Minibinder variants against Algoriphagus ferritin-like metal-binding protein YciE

Target sequence: MATQSKSKDSKFKELFIDELKDIYWAEKHLVKALPKMSKGATSKKLADAIDKHLEETKEQIKRIEDVFEILGMKAQAKKCEAMDGLVKEAESILEDTEAETMVRDAGIIIASQKVEHYEIASYGTLVAFAKKMGMGDIADLLSKTLEEEKKTDVSLTKLAESEINEEAAAE

Starting binder: QLSPRDRRLKAEVFELRKRVYRLFRARGATPRMRRMNKRVVRLVLQGRFAEAVRGAKRLIRVILQ

Co-folded model of the target and the binder:
């Protein structure tokens, strides 16, 4: 007598789903932190870049929810220890720097680029996994977020190198 | 190491520059104001603190016109 197992998912797919839950939590946590970072920024260009990224992050959350829907799952978050720590470090920048300084803005960029590189690593991995599992539509959704994170990282480097770091060095 | 006079002037221009950034955030900055700010920053980096103080004060007057 043949009996079909209820557990049909590979260990590889389980790892993918666990990482998806992790980045889902991370994005939702980041959305709460970004307004504080924007308000703390001295440079309007930096504040505007953070505000733009906040709107992108809201869309990225929706894309993750779309990925869960494609998988036939309820969206579920799993605490991301890395993002929790990165957000705490960003908040420490605001506590440890003086308002209305470019040293603060340089610090905000440090914290922001650490977040972006965590996200680039996470989404890059998820895209590669989705491709290997033949999930082209999921890979396409997550690739859009990956490219947005890469562009944000480049924009922050440009702000730092063109204006903020030199002005911070004069403080 | 900075002389006591230069340390005082550096501290003074630091406070003036915070005021400039506050005004830029509140009122915006024209290309002229940005160029003036860049000159102030350059003077500080060169250790020309007295000139930087005068430049920052001039910039604040321009912003408040």

All structures and effects on binding were computed predictions, presumably reasonable guesses, and none was measured.

Variant 1. Binder arginine 22 went to lysine and arginine 25 to glutamine. Arg22 had salt-bridged target Glu100, while Arg25 had met target Lys44 and the Ala41 backbone. The predicted outcome, compared with the starting design, was a large loss. Gln25 hydrogen-bonded to target backbone and binder Arg42 gained a bridge to target Glu166, but Lys22 touched Glu100 without bridging it, a possible cause.

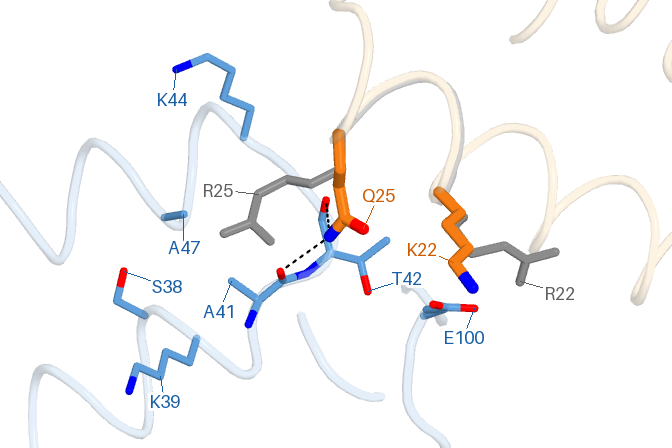
Arginine 22 to lysine and arginine 25 to glutamine (old gray, new orange), near target Ala41, Thr42 and Glu100 (blue). These views use one predicted model apiece and draw its polar contacts as dashes; the text follows the consensus of the predictions, so the two can differ.

Variant 2. Alanine 29 and arginine 32 went to glutamate, and methionine 33 to glutamine. None had steadily touched the target. Relative to the working design, still the starting binder, predicted complex formation seemed unaffected. Glu29 approached the like-charged target Glu163, while the others stayed clear, which probably limited their influence.

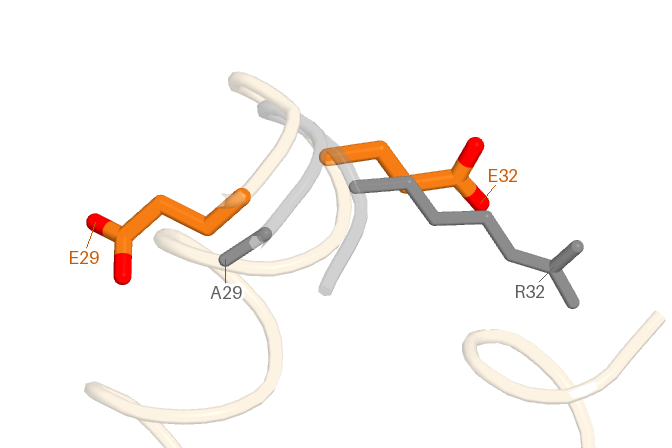
Alanine 29 and arginine 32 to glutamate, with no target residue near enough to draw.

Variant 3. Phenylalanine 14 went to leucine, arginine 17 to phenylalanine and lysine 18 to arginine. On the target, Phe14 had touched Glu98, Thr101 and Glu171, Arg17 had hydrogen-bonded to the Glu167 and Ala170 backbone, and Lys18 had bridged Glu98. The modelled complex was likely far looser than with the working design. No reliable pose emerged, perhaps because phenylalanine's side chain cannot donate those hydrogen bonds.

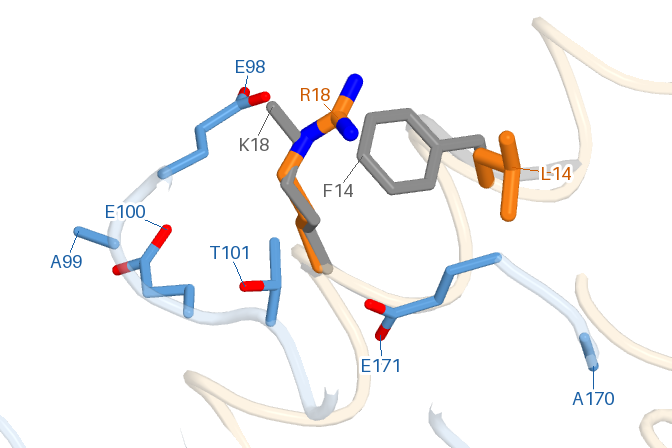
Phenylalanine 14 to leucine and lysine 18 to arginine, overlaid on the earlier pose near target Glu98 and Glu171.

Variant 4. Phenylalanine 14 went to methionine, arginine 17 to tyrosine, lysine 18 to serine and arginine 22 to glycine. These had held the target's Glu98–Thr101 loop and C-terminus. The computed result was a large loss against the working design. Placement was uncertain, but removing positive charges opposite an acidic surface plausibly hurt.

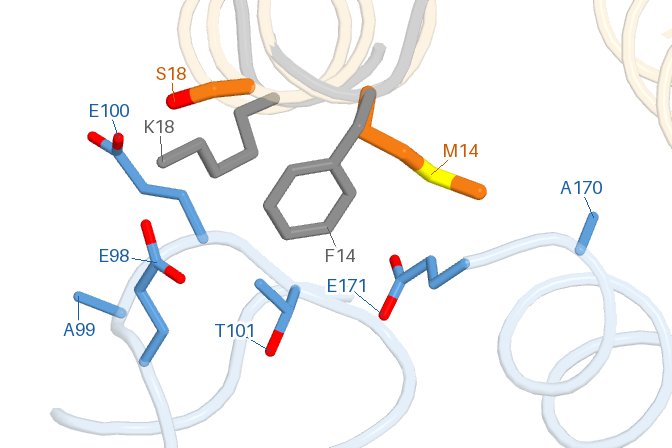
Phenylalanine 14 to methionine and lysine 18 to serine, overlaid on the earlier pose near target Glu98 and Thr101.

Variant 5. Arginine 22 went to glutamine, arginine 25 to lysine and leucine 45 to isoleucine. The arginines had engaged target Glu100, Ala41 and Lys44, and Leu45 had covered target Glu166, Ala169 and Ala170. The mutations were predicted to disfavor complex formation. Lys25 took over the Glu100 bridge, but Ile45 missed both alanines, suggesting a poorer fit for its branched shape.

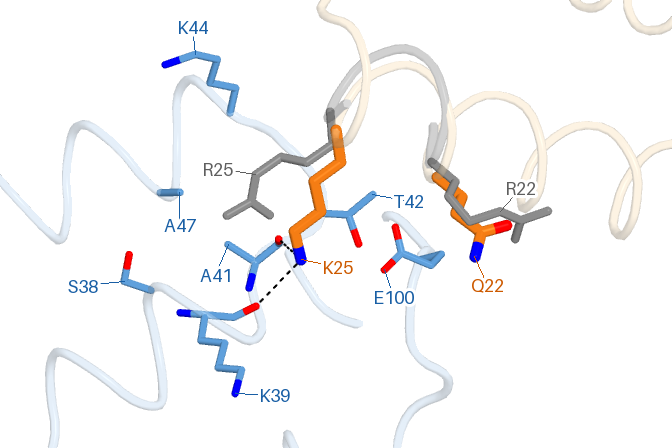
Arginine 22 to glutamine and arginine 25 to lysine, near target Lys39, Ala41 and Glu100.

Variant 6. Phenylalanine 14 went to leucine, lysine 18 to arginine, alanine 29 to glutamate and asparagine 37 to leucine. Phe14 and Lys18 had met the target's Glu98 loop, Asn37 had grazed target Glu167, and Ala29 had been free. The predicted complex was tighter, and this became the working design. Leu14 touched target Glu171 and Arg18 kept the Glu98 bridge. New salt bridges, which may explain the gain, joined binder Glu29, Arg17 and Arg34 to target Lys45, Glu171 and Glu163, respectively. The overlap with variant 3 cast suspicion on Phe17 there.

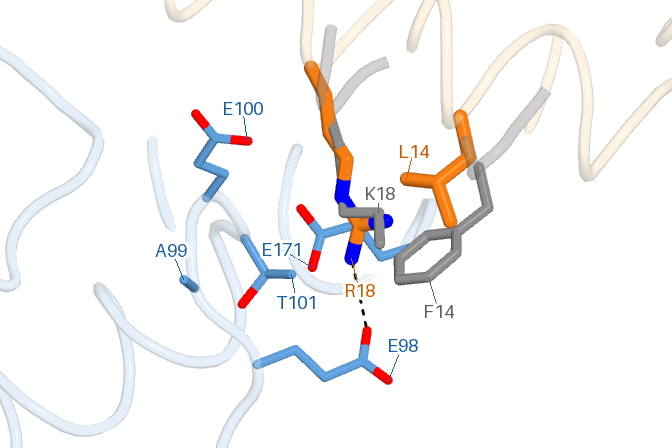
Phenylalanine 14 to leucine and lysine 18 to arginine, near target Glu98, Glu100 and Glu171.

Variant 7. Arginine 25 went to leucine, arginine 34 to lysine, leucine 37 to asparagine and leucine 45 to phenylalanine. Arg25 had bonded to target Ala41, Arg34 had bridged target Glu163 and Glu167, and the leucines had faced the target's last helix. The predicted outcome was a large loss. No dependable pose remained; lost hydrogen bonding or crowding by Phe45 could have contributed.

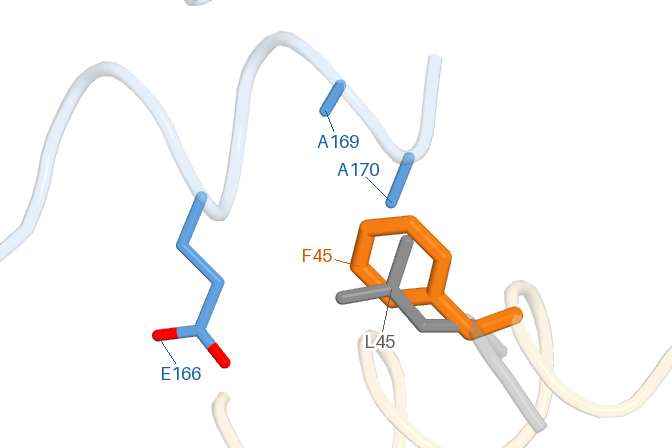
Leucine 45 to phenylalanine, near target Glu166, Ala169 and Ala170.

Variant 8. Alanine 26 and arginine 32, neither in steady contact with the target, went to glutamate. Relative to the working design, the pair seemed to favor complex formation in the prediction and was carried forward. Neither glutamate found a target partner, so contacts did not explain the gain.

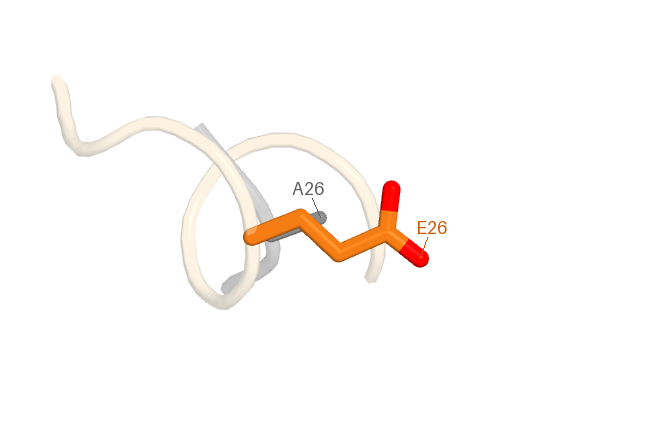
Alanine 26 to glutamate, with no target residue near enough to draw.

Variant 9. Lysine 10 went to arginine, arginine 18 to histidine and arginine 25 to tyrosine. On the target, Lys10 had brushed the C-terminus, Arg18 had held Glu98 and Glu100, and Arg25 had met Ala41 and Lys44. The computed complex was likely much looser. Its geometry was unresolved, but short, mostly neutral histidine probably could not sustain the Glu98 bridge.

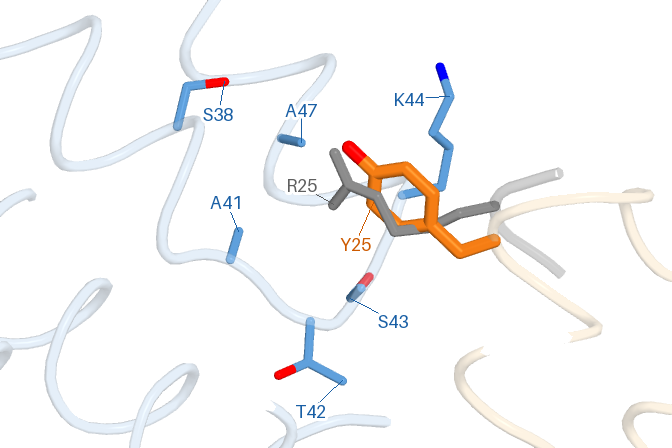
Arginine 25 to tyrosine, near target Ala41, Thr42 and Lys44.

Variant 10. Arginine 17 went to histidine, valine 41 to alanine, valine 44 to phenylalanine and leucine 45 to isoleucine. All had contacted the target's Glu166–Ala170 stretch. Against the working design, the modelled outcome was a heavy loss. The binder could not be placed reliably, possibly because packing and hydrogen bonding along that helix were disturbed together.

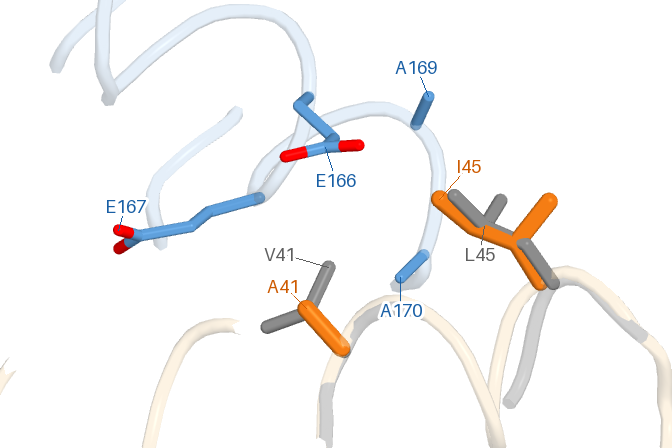
Valine 41 to alanine and leucine 45 to isoleucine, overlaid on the earlier pose near target Glu166 and Ala170.

Variant 11. Arginine 17 went to phenylalanine, leucine 45 to arginine and arginine 61 to lysine. Arg17 had held target Glu167, Ala170 and Glu171, Leu45 had rested on the same target helix, and Arg61 had been free. The mutations were predicted to strongly disfavor complex formation. Phe17 and Lys61 had no steady partners, Arg45 touched only Ala170, and binder Arg42 stopped packing against target Glu166. The hold on the target's C-terminus had apparently weakened.

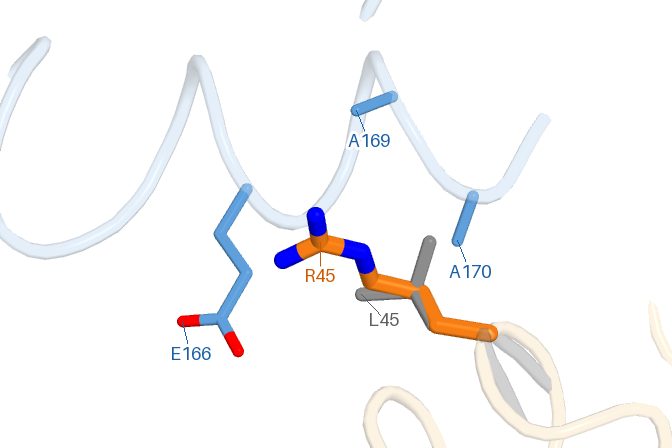
Leucine 45 to arginine, near target Glu166, Ala169 and Ala170.

Variant 12. Arginine 18 went to serine, tyrosine 21 to leucine, leucine 37 to glycine and arginine 42 to alanine. The arginines had bridged target Glu98 and Glu166. Tyr21 had lain against target Thr42 and Met102 and hydrogen-bonded to target Glu167, which Leu37 grazed. The predicted complex was far looser, with no trustworthy pose. Lost polar contacts and a helix-weakening glycine were both plausible causes.

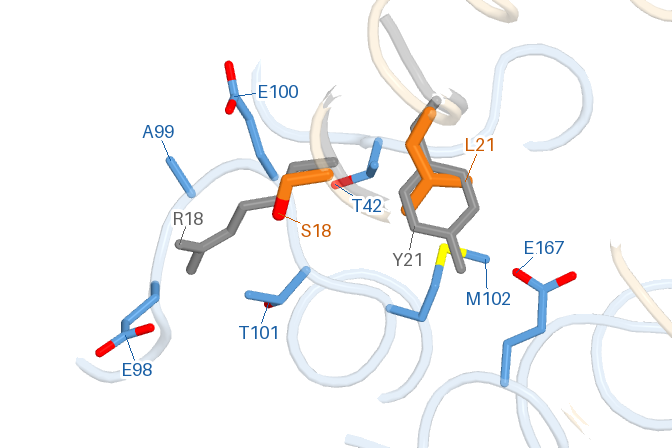
Arginine 18 to serine and tyrosine 21 to leucine, near target Thr42, Glu98, Met102 and Glu167.

Variant 13. Arginine 17 went to phenylalanine, arginine 19 to lysine, methionine 33 to glutamine and leucine 45 to arginine. Only Arg17 and Leu45 had engaged the target, near its C-terminus. The computed outcome was a loss. As in variant 11, Phe17 lost contact and Arg45 reached only target Ala170, implicating the shared pair. Binder Arg42 also lost its bridge to target Glu166.

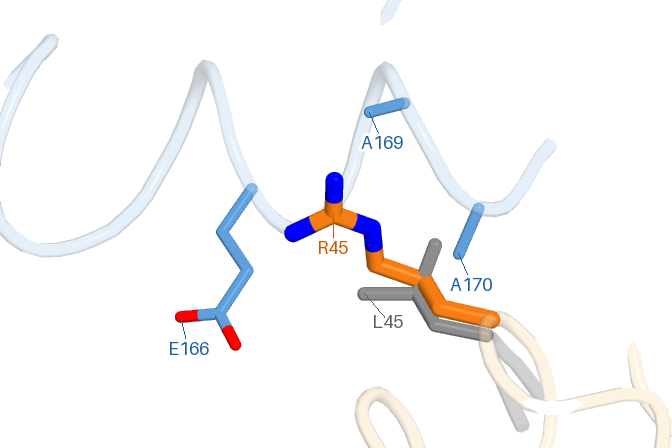
Leucine 45 to arginine, beside target Glu166, Ala169 and Ala170.

Variant 14. Tyrosine 21 and glutamate 29 went to arginine, and valine 41 to glutamine. On the target, Tyr21 had met Thr42, Met102 and Glu167, Glu29 had neighbored Glu163, and Val41 had touched Glu166 and Glu167. Predicted complex formation seemed strongly disfavored. No clear pose emerged, and the result suggested that added positive charge could not replace close packing.

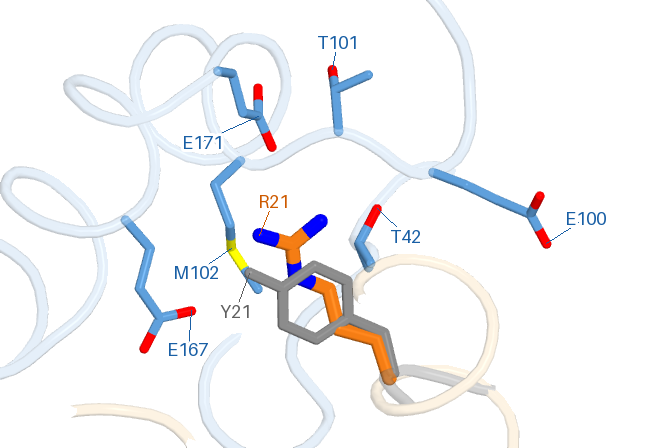
Tyrosine 21 to arginine, overlaid on the earlier pose near target Thr42, Met102 and Glu167.

Variant 15. Phenylalanine 24 went to tryptophan, proline 31 to lysine and methionine 33 to glutamine. Only Phe24 had reached the target, brushing Lys44. The modelled complex was likely tighter, and the variant became the working design. Trp24 still only brushed Lys44 and the others stayed clear. Binder Arg17 gained packing against target Glu167 while Arg22 lost packing against target Glu100, leaving the cause unclear.

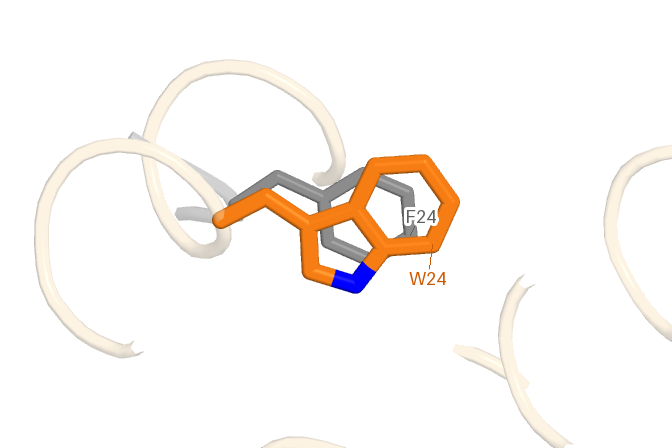
Phenylalanine 24 to tryptophan, with no target residue near enough to draw.

Variant 16. Arginine 17 went to phenylalanine and tyrosine 21 to arginine. Both had hydrogen-bonded to target Glu167, among other contacts. Compared with the working design, the predicted outcome was a large loss. The pose was uncertain, presumably because the ring and the charge each suited their original sites.

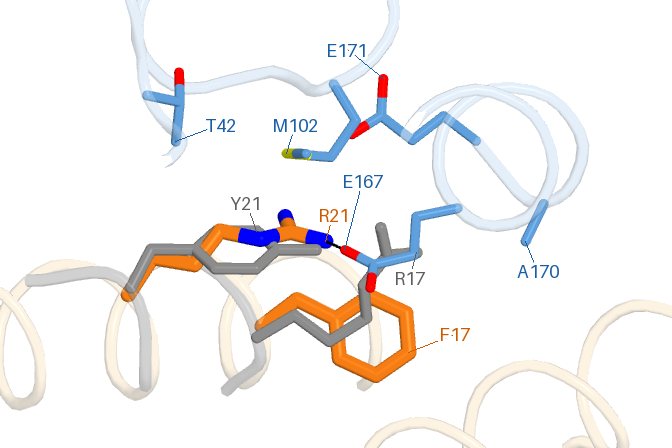
Arginine 17 to phenylalanine and tyrosine 21 to arginine, near target Met102, Glu167 and Glu171.

Variant 17. Arginine 17 went to phenylalanine, valine 41 to isoleucine and leucine 45 to glutamate. All had contacted the target's last helix. The set was computed to strongly disfavor complex formation and gave no reliable pose. Besides the removal of Arg17, repulsion between Glu45 and target Glu166 may have mattered.

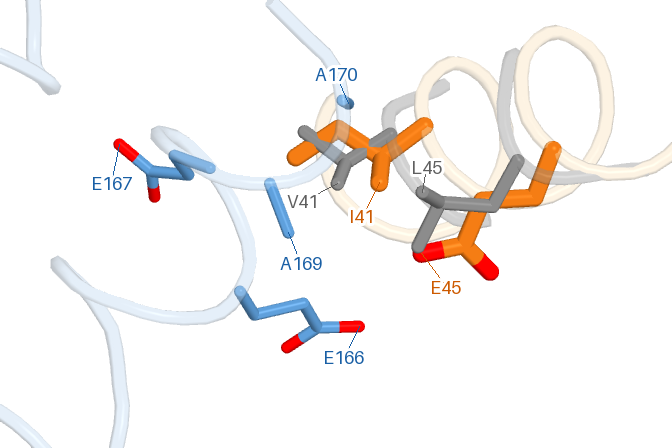
Valine 41 to isoleucine and leucine 45 to glutamate, near target Glu166, Glu167 and Ala170.

Variant 18. Arginine 18 went to lysine, tryptophan 24 and glutamate 32 to arginine, and leucine 37 to histidine. Arg18 had held target Glu98 and Glu100, Trp24 and Leu37 had grazed target Lys44 and Glu167, and Glu32 had been free. The predicted complex was far looser. Lys18 kept the Glu98 bridge and Arg24 bridged target Glu163 and Glu167. However, binder positions 10, 18 and 25 lost hydrogen bonds to target backbone, perhaps outweighing the new bridges.

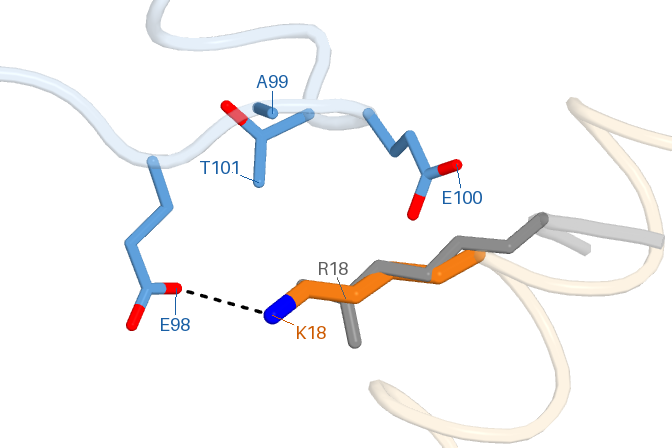
Arginine 18 to lysine, near target Glu98 and Glu100.

The best design was variant 15, which included the mutations of variants 6 and 8 and was predicted to bind far better than the start: QLSPRDRRLKAEVLELRRRVYRLWRERGETKEQRRMLKRVVRLVLQGRFAEAVRGAKRLIRVILQ

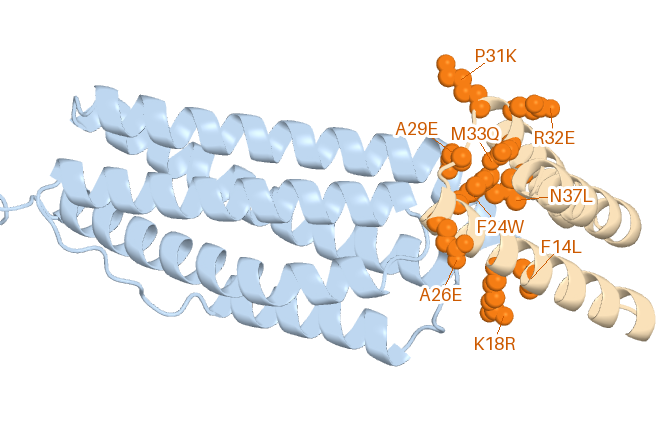
The final complex, with the target pale blue, the binder pale orange and side chains changed from the start as orange spheres.

The predictions favored a binder that met this acidic site with arginines: at 17 for the target's C-terminal backbone and Glu171, at 18 and 22 for target Glu98 and Glu100, at 25 for the backbone around target Thr42, and at 34 and 42 for target Glu163, Glu166 and Glu167. They also favored Tyr21 against target Thr42 and Met102, and aliphatic Val41, Val44 and Leu45 along the target's last helix. Glutamate was accommodated at peripheral binder positions 26, 29 and 32. The changes to avoid were replacing Arg17, Tyr21, Arg25 or Leu45, and adding positive charge at the expense of packing or backbone hydrogen bonds. Because mutations always came in groups, each residue's share remained an inference.